Engineer: The target is an HTH marR-type domain-containing protein from Lactobacillales: MNTAYLLLNASKKLKYNLNQTMEHYGLTAQQWAVIQRIGQSEESLTAGQISQSLDIDKQTLSGIIKRLEEKNLIVRHRVPTDRRAFLLHLSSDEEKDLRLYKKASEEVLEQFLSPLTLTERETLDHLLSKLQYEGENG

The starting antibody Fv, numbered sequentially along each chain, is: VH: EVQLVESGAEVKKPGSSVKVSCKASGGIFIAYAITWVRQAPGQGLEWVGGFDHYSRKANYAQKFQGRVTITADESTSTAYMELTSLTSEDTAVYYCARLKNWLFSGFLPWGQGTLVTVSS VL: DIQLTQSPSSLSASVGDRVTITCQASQDISSDLNWYQQKPGKAPNLLIYDAYNLRTGVPSRFRGSGSGTDFTFTISSLQPEDIATYYCQQSYSDSFTFGQGTRLEIK

A model of the two together, with the target as the first chain:
């Protein structure tokens, strides 16, 4: 049994399920991922920080940001100390729609995890967190 | 990093009003909302209301409707909570806190709290 | 307003114990529930948002779960510094509310 293979396949299945659900609301999975990254961060984010954390090239991300702004889902604010940078934040104009998208995405996650008990989910979270440590083995 | 600093403690007489300020530093003030939570001595937390900078709309807990006004001044990055017709039951520590957005809906950070004492 | 009822109201436990606190909402609030820790004389401190998301820097012994009306907060192995009052708070409606709190003490 190959743990890495199982992890890759599980991730692919989750992404596919999320994309199918979000298409009902006119969003791609990447668009939704950008919204979530902006909203769930404790701090305001620049486009560069989003590009790095989601592994989305800057040209592709620029198009996603433009599309989300056209939908009134995000707003940008210029960084006072760097005129080429901007901070992104969620818009309140479409809050009702955004809450619907959040609920739909949470249902995808719950259905995906439904075969696991609460204890199994706790264990999985712990194990996956350990795998995210970088710089091990030098 | 956002930080919130509240005005100093106040002693008020019944029937008067109090206005507590909350000065924000860091972050983009118009990108988040300031909310207000109070705690009477020995009691739990009670949400008073909040001001949403995006919509420029204040929302108030039903218990405080008609007695509370929450405002913000963008030029000074300061939010205000005014409570009128004070009684001894309004004696509490009044906290301001940031509500970033609906996806990160927990209140973080919090001000240090402002003790308001209502006594004759 | 959406009412939140915490159980128990107070709790004594030993270091190393698993501690469980529940929060019940008067209506379906999806996963829009947050958990706070408050130590005497201090402002509340956010531990968990949206039922299960551990805030960055919060120790992994803290965990939240649940959706709908029934939510659970767990400390897997109680530490001395966990003495505090714990509150749930819903963000489902524009009129936020808190549970009444659970006081946690060490035996």
């Amino acid at each position: 049994m190959n743990t890495a293979y199982l992890l890759l396949n599980a991730s692919k299945k989750l992404k596919y399920n999320l994309n199918q659900t979000m298409e009902h609301y006119g969003l791609t999975a990447q668009q939704w991922a950008v919204i979530q990254r902006i909203g769930q961060s404790e701090e305001s984010l620049t486009a560069g920080q989003i590009s790095q954390s989601l592994d989305i090239d800057k040209q592709t991300l620029s198009g996603i940001i433009k599309r989300l702004e056209e939908k009134n889902l995000i707003v940008r604010h210029r960084v006072p100390t760097d005129r080429r940078a901007f901070l992104l934040h969620l818009s309140s104009d479409e809050e009702k729609d955004l809450r619907l998208y959040k609920k739909a995405s949470e249902e995808v996650l719950e259905q995906f995890l439904s075969p696991l008990t609460l204890t199994e989910r706790e264990t999985l979270d712990h194990l996956l967190s350990k795998l995210q440590y970088e710089g091990e083995n030098g | 990093e956002v930080q919130l600093v509240e005005s100093g403690a106040e002693v008020k007489k019944p029937g008067s009003s109090v206005k507590v300020s909350c000065k924000a530093s860091g972050g983009i003030f118009i990108a988040y909302a300031i909310t207000w939570v109070r705690q009477a001595p020995g009691q739990g937390l009670e949400w008073v209301g909040g001001f949403d900078h995006y919509s420029r709309k204040a929302n108030y807990a039903q218990k405080f409707q008609g007695r509370v006004t929450i405002t913000a001044d963008e030029s000074t990055s300061t939010a205000y909570m005014e409570l009128t017709s004070l009684t001894s039951e309004d004696t509490a520590v009044y906290y301001c806190a940031r509500l970033k957005n609906w996806l990160f809906s927990g209140f973080l950070p919090w001000g240090q709290g402002t003790l308001v004492t209502v006594s004759s | 307003d959406i009412q939140l009822t915490q159980s128990p109201s107070s709790l004594s436990a030993s270091v190393g114990d698993r501690v469980t606190i529940t929060c019940q909402a008067s209506q379906d609030i999806s996963s829009d529930l947050n958990w706070y820790q408050q130590k005497p004389g201090k402002a509340p401190n956010l531990l968990i948002y949206d039922a299960y998301n551990l805030r960055t820097g919060v120790p992994s012994r803290f965990r939240g779960s649940g959706s709908g009306t029934d939510f659970t907060f767990t400390i897997s192995s109680l530490q001395p510094e966990d003495i505090a009052t714990y509150y749930c708070q819903q963000s489902y409606s524009d009129s936020f509310t808190f549970g009444q709190g659970t006081r946690l003490e060490i035996k």

Analyst: Every structure and binding outcome here is predicted rather than measured.

Engineer: VH L103, in CDR-H3, rests against target I35, G39, L90 and K102. Would switching to VH L103->F improve the design?

Analyst: No, it is a large predicted setback. No reliable bound arrangement emerges, perhaps because the rigid ring does not fit where leucine does.

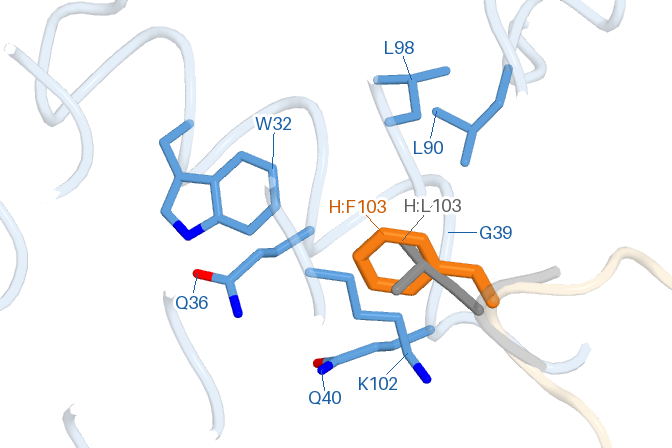
VH L103->F beside target G39, L90 and K102, with the old side chain gray, the new one orange and target residues blue. In every panel, a dashed line is a polar contact in that particular model; some don't hold up in repeat predictions, and the text doesn't count them.

Engineer: What is the verdict on VH F104->H + VL Y52->S? F104 lies against target Q40 and E42, while Y52 has no consistent partner.

Analyst: Unfavorable, with much weaker predicted binding. The mutant's placement is uncertain. A smaller, more polar ring at VH 104 may pack poorly, but either mutation could be responsible.

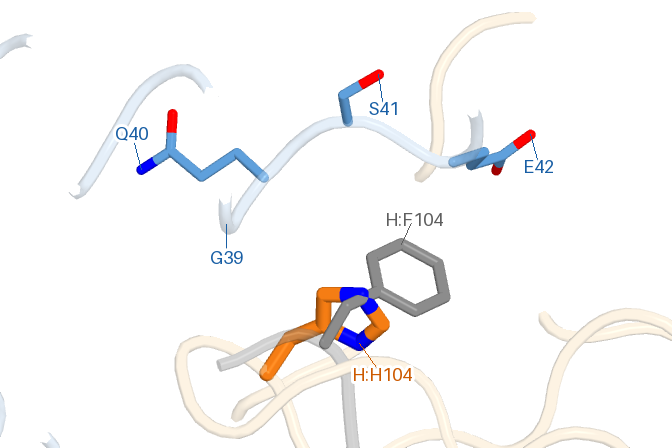
VH F104->H near target Q40 and E42.

Engineer: Would VH N101->L + VH W102->S lose grip? N101 hydrogen-bonds to the target G39 backbone and touches L90. W102 covers target L90, E95, L98, R99 and K102.

Analyst: No, the modelled grip stays about the same. VH L101 meets target L90 and S92, and VH S102 hydrogen-bonds to target E95 and R99. These polar contacts may offset the lost packing.

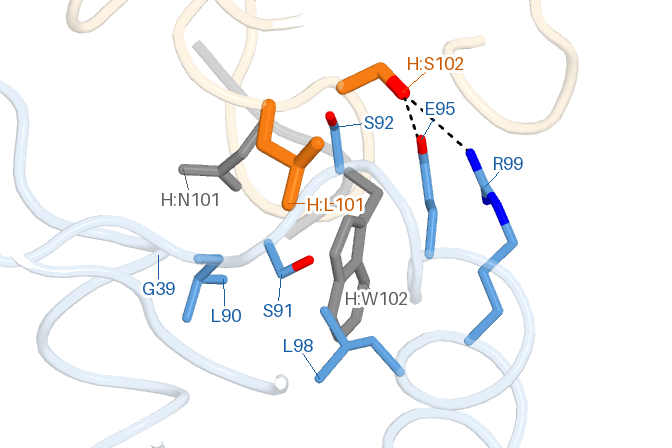
VH N101->L + VH W102->S near target L90, E95 and R99.

Engineer: VH A31, in CDR-H1, touches target H89. What happens with VH A31->Y?

Analyst: Predicted binding increases, and this mutant becomes the parent. The tyrosine reaches target V75 and H77 as well as H89, probably covering strand surface that alanine is too short to reach.

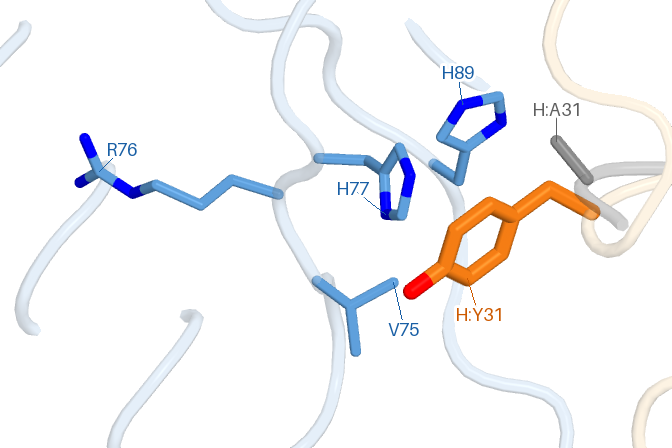
VH A31->Y beside target V75, H77 and H89.

Engineer: In this parent, VL S30 in CDR-L1 has no steady contact. Would VL S30->Y be an improvement?

Analyst: No, the prediction is a major setback. The ring meets target K103, but VL D32 now sits near target E106. Repulsion between those acids may contribute.

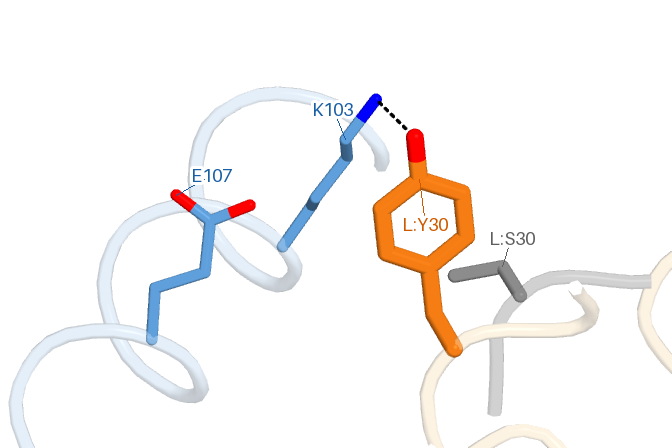
VL S30->Y near target K103 and E107.

Engineer: How do you judge VH N101->Q + VL S31->L? N101 bonds to the target G39 backbone and touches L90, while S31 hydrogen-bonds to target K102 and E106.

Analyst: Unfavorable, as computed binding is far weaker. There is no dependable complex to inspect. Leucine cannot make serine's side-chain hydrogen bonds and glutamine may be too long, but the effects cannot be separated.

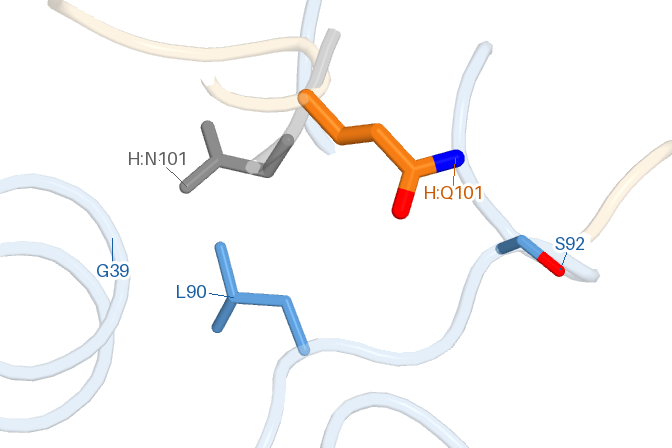
VH N101->Q near target G39 and L90.

Engineer: Would VH N101->S alone loosen the hold that asparagine has on target G39 and L90?

Analyst: Yes, the predicted grip loosens sharply. Serine keeps the hydrogen bond to G39 but loses the packing. Since the earlier leucine mutant held up without that bond, albeit with another mutation, filling the space may matter more.

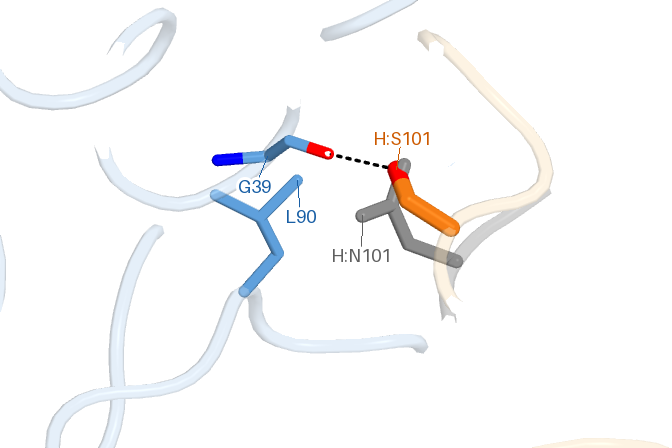
VH N101->S beside target G39 and L90.

Engineer: VH W102 now lies against target L90, S92, E95, L98 and R99. What does VH W102->R do?

Analyst: Binding is predicted to increase, so this becomes the parent. Arginine forms a salt bridge with target E95, which VH L103 now also touches. Pairing with that helix acid apparently outweighs the lost ring and the like charge of nearby target R99.

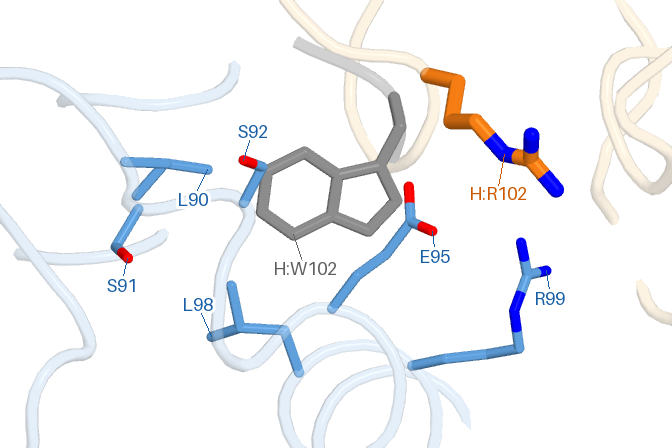
VH W102->R near target E95 and R99.

Engineer: VL D32 forms salt bridges with target R99 and K102. Would VL D32->W improve on the parent?

Analyst: No, it is a lateral change in the prediction, and the parent stays. Tryptophan lies along target R99, K102 and E106 and hydrogen-bonds to E106, seemingly making up for the lost charge pairing.

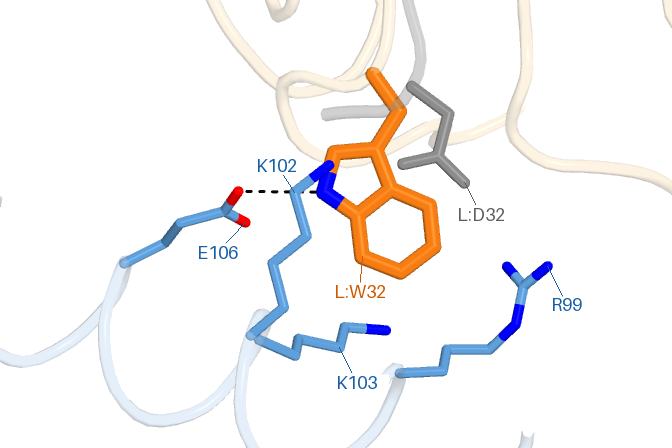
VL D32->W beside target R99, K102 and E106.

Engineer: And the verdict on VH Y54->F? This CDR-H2 tyrosine touches target S92.

Analyst: Indifferent, with no real predicted change. Phenylalanine keeps the contact, so the hydroxyl looks dispensable.

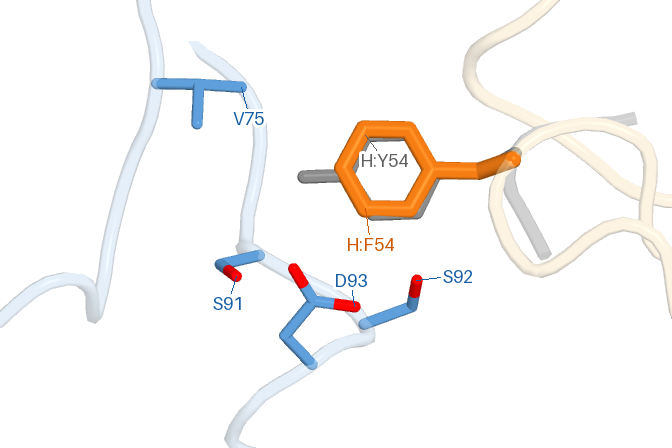
VH Y54->F near target S92.

Engineer: Would VH Y31->L + VL Y92->Q cost grip? Y31 rests on target H77 and H89, and Y92, in CDR-L3, on target R99.

Analyst: No, the computed grip is about level. Leucine keeps both histidine contacts and adds a backbone hydrogen bond to H89, while glutamine only grazes R99. VH 31 may need bulk more than a ring, though the mutations could offset each other.

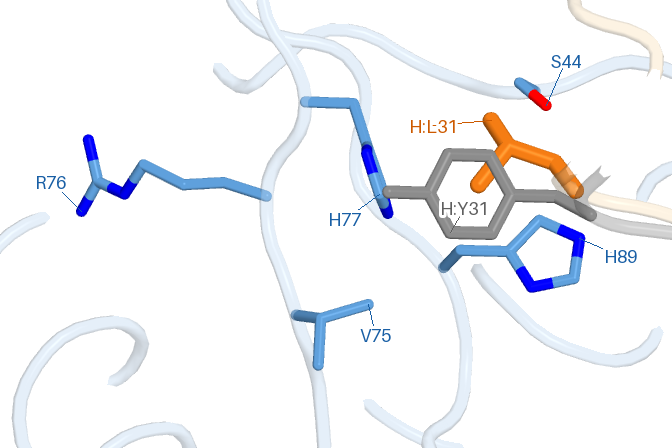
VH Y31->L beside target H77 and H89.

Engineer: VH R102 pairs with target E95. What happens with VH R102->K?

Analyst: Modelled binding stays put. Lysine makes the same salt bridge, suggesting that either long, positive side chain serves.

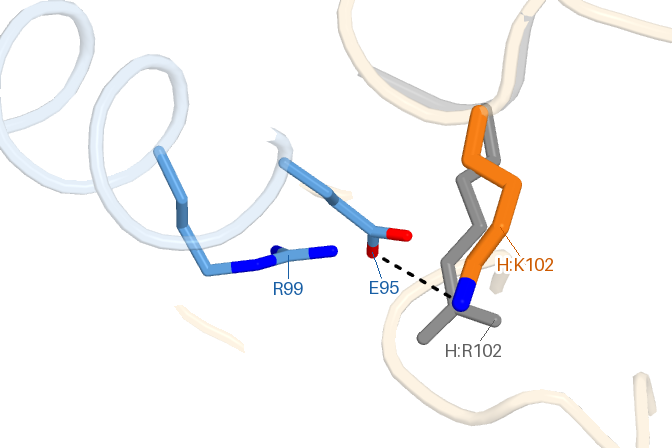
VH R102->K near target E95 and R99.

Engineer: VL Y52, in CDR-L2, now hydrogen-bonds to target E106. Is VL Y52->D a step up?

Analyst: No, it is a predicted sideways move. Aspartate finds no lasting partner, so that hydrogen bond probably contributes little.

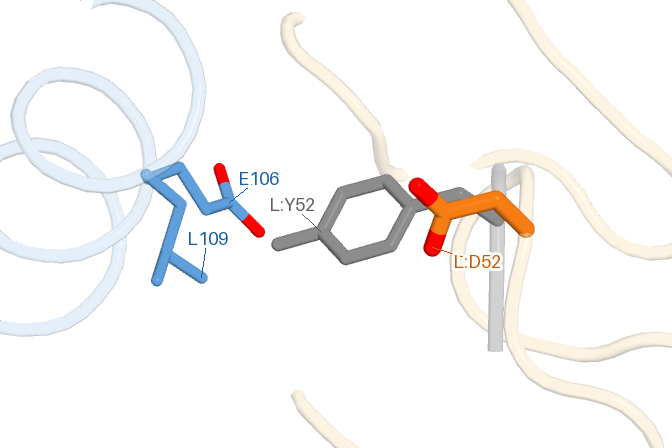
VL Y52->D near target E106 and L109.

Engineer: What is the call on VH Y31->R + VH F104->Y? Y31 touches target H77 and H89. F104 now nestles among target W32, I35, G39, Q40, L90 and K102.

Analyst: Unfavorable, with far weaker binding expected. Arginine loses H77, and the new tyrosine gains target Q36 but loses W32 and I35. A hydroxyl may suit that hydrophobic patch poorly, and arginine may cover the strands less well. Neither can be singled out.

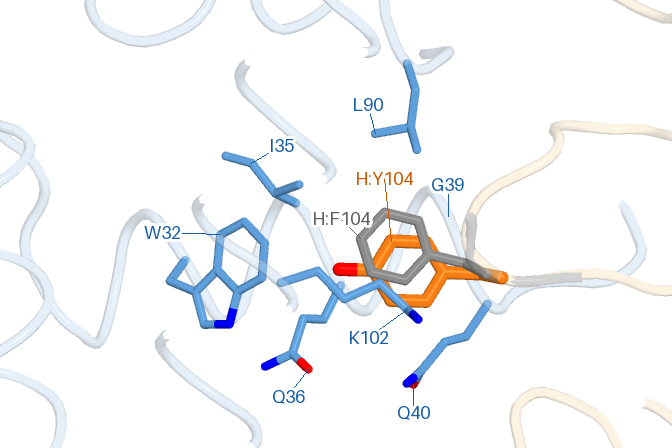
VH F104->Y among target W32, I35, Q36 and L90.

Engineer: Would VL S30->Y + VL D32->W lose grip? S30 has no regular partner, and D32 pairs with target R99 and K102.

Analyst: No, the predicted grip tightens, making this the parent. VL Y30 lies on target K103, E106 and E107 and hydrogen-bonds to E107. VL W32 spans target R99, K102, K103 and E106 and hydrogen-bonds to E106.

Separately, the tryptophan was neutral and the tyrosine was strongly unfavorable, though in an earlier parent. Removing the acid near E106 may let both rings settle along the helix.

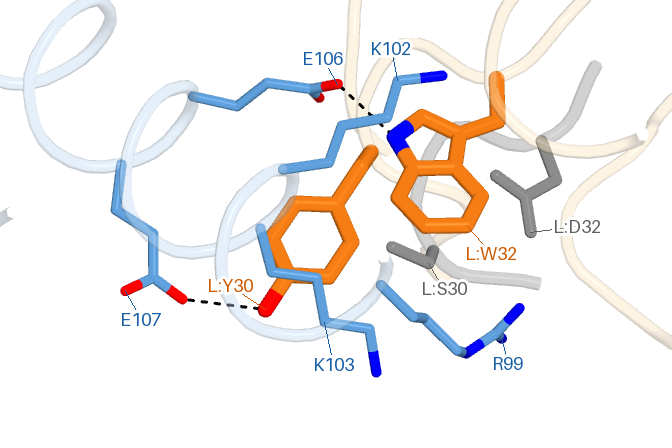
VL S30->Y + VL D32->W along target R99, K102, K103, E106 and E107.

Engineer: Which design is best overall?

Analyst: The one carrying VH A31->Y + VH W102->R + VL S30->Y + VL D32->W. It is predicted to bind far better than the start, with a confidently modelled interface: VH: EVQLVESGAEVKKPGSSVKVSCKASGGIFIYYAITWVRQAPGQGLEWVGGFDHYSRKANYAQKFQGRVTITADESTSTAYMELTSLTSEDTAVYYCARLKNRLFSGFLPWGQGTLVTVSS VL: DIQLTQSPSSLSASVGDRVTITCQASQDIYSWLNWYQQKPGKAPNLLIYDAYNLRTGVPSRFRGSGSGTDFTFTISSLQPEDIATYYCQQSYSDSFTFGQGTRLEIK

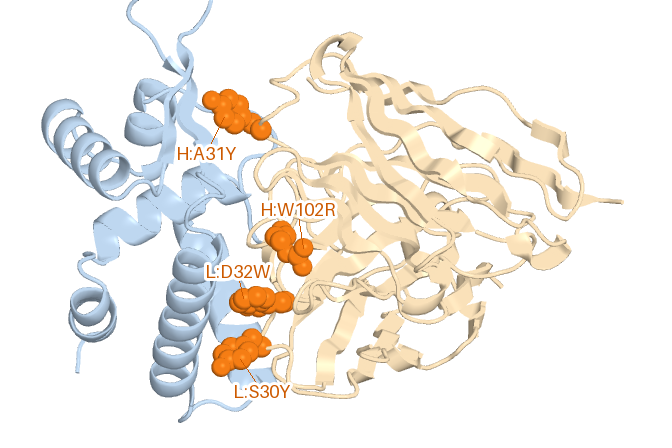
The whole final complex, with the target pale blue, the binder pale orange and side chains that differ from the start as orange spheres.

Engineer: What does this target want from a binder?

Analyst: The predictions favor a snug CDR-H3, with asparagine at VH 101 against target G39, arginine or lysine at VH 102 for target E95, leucine at VH 103, and phenylalanine at VH 104 beside target W32, I35 and L90. On either side, they favor a bulky, uncharged VH 31 over the target's strand histidines, and tyrosine with tryptophan at VL 30 and 32 along the target helix from R99 to E107. VH 54 and VL 52 look more forgiving.

They disfavor serine at VH 101, phenylalanine at VH 103, and tyrosine at VL 30 while VL 32 remains aspartate. More polar rings at VH 104, glutamine at VH 101, arginine at VH 31 and leucine at VL 31 also look risky, though each appears only alongside another mutation.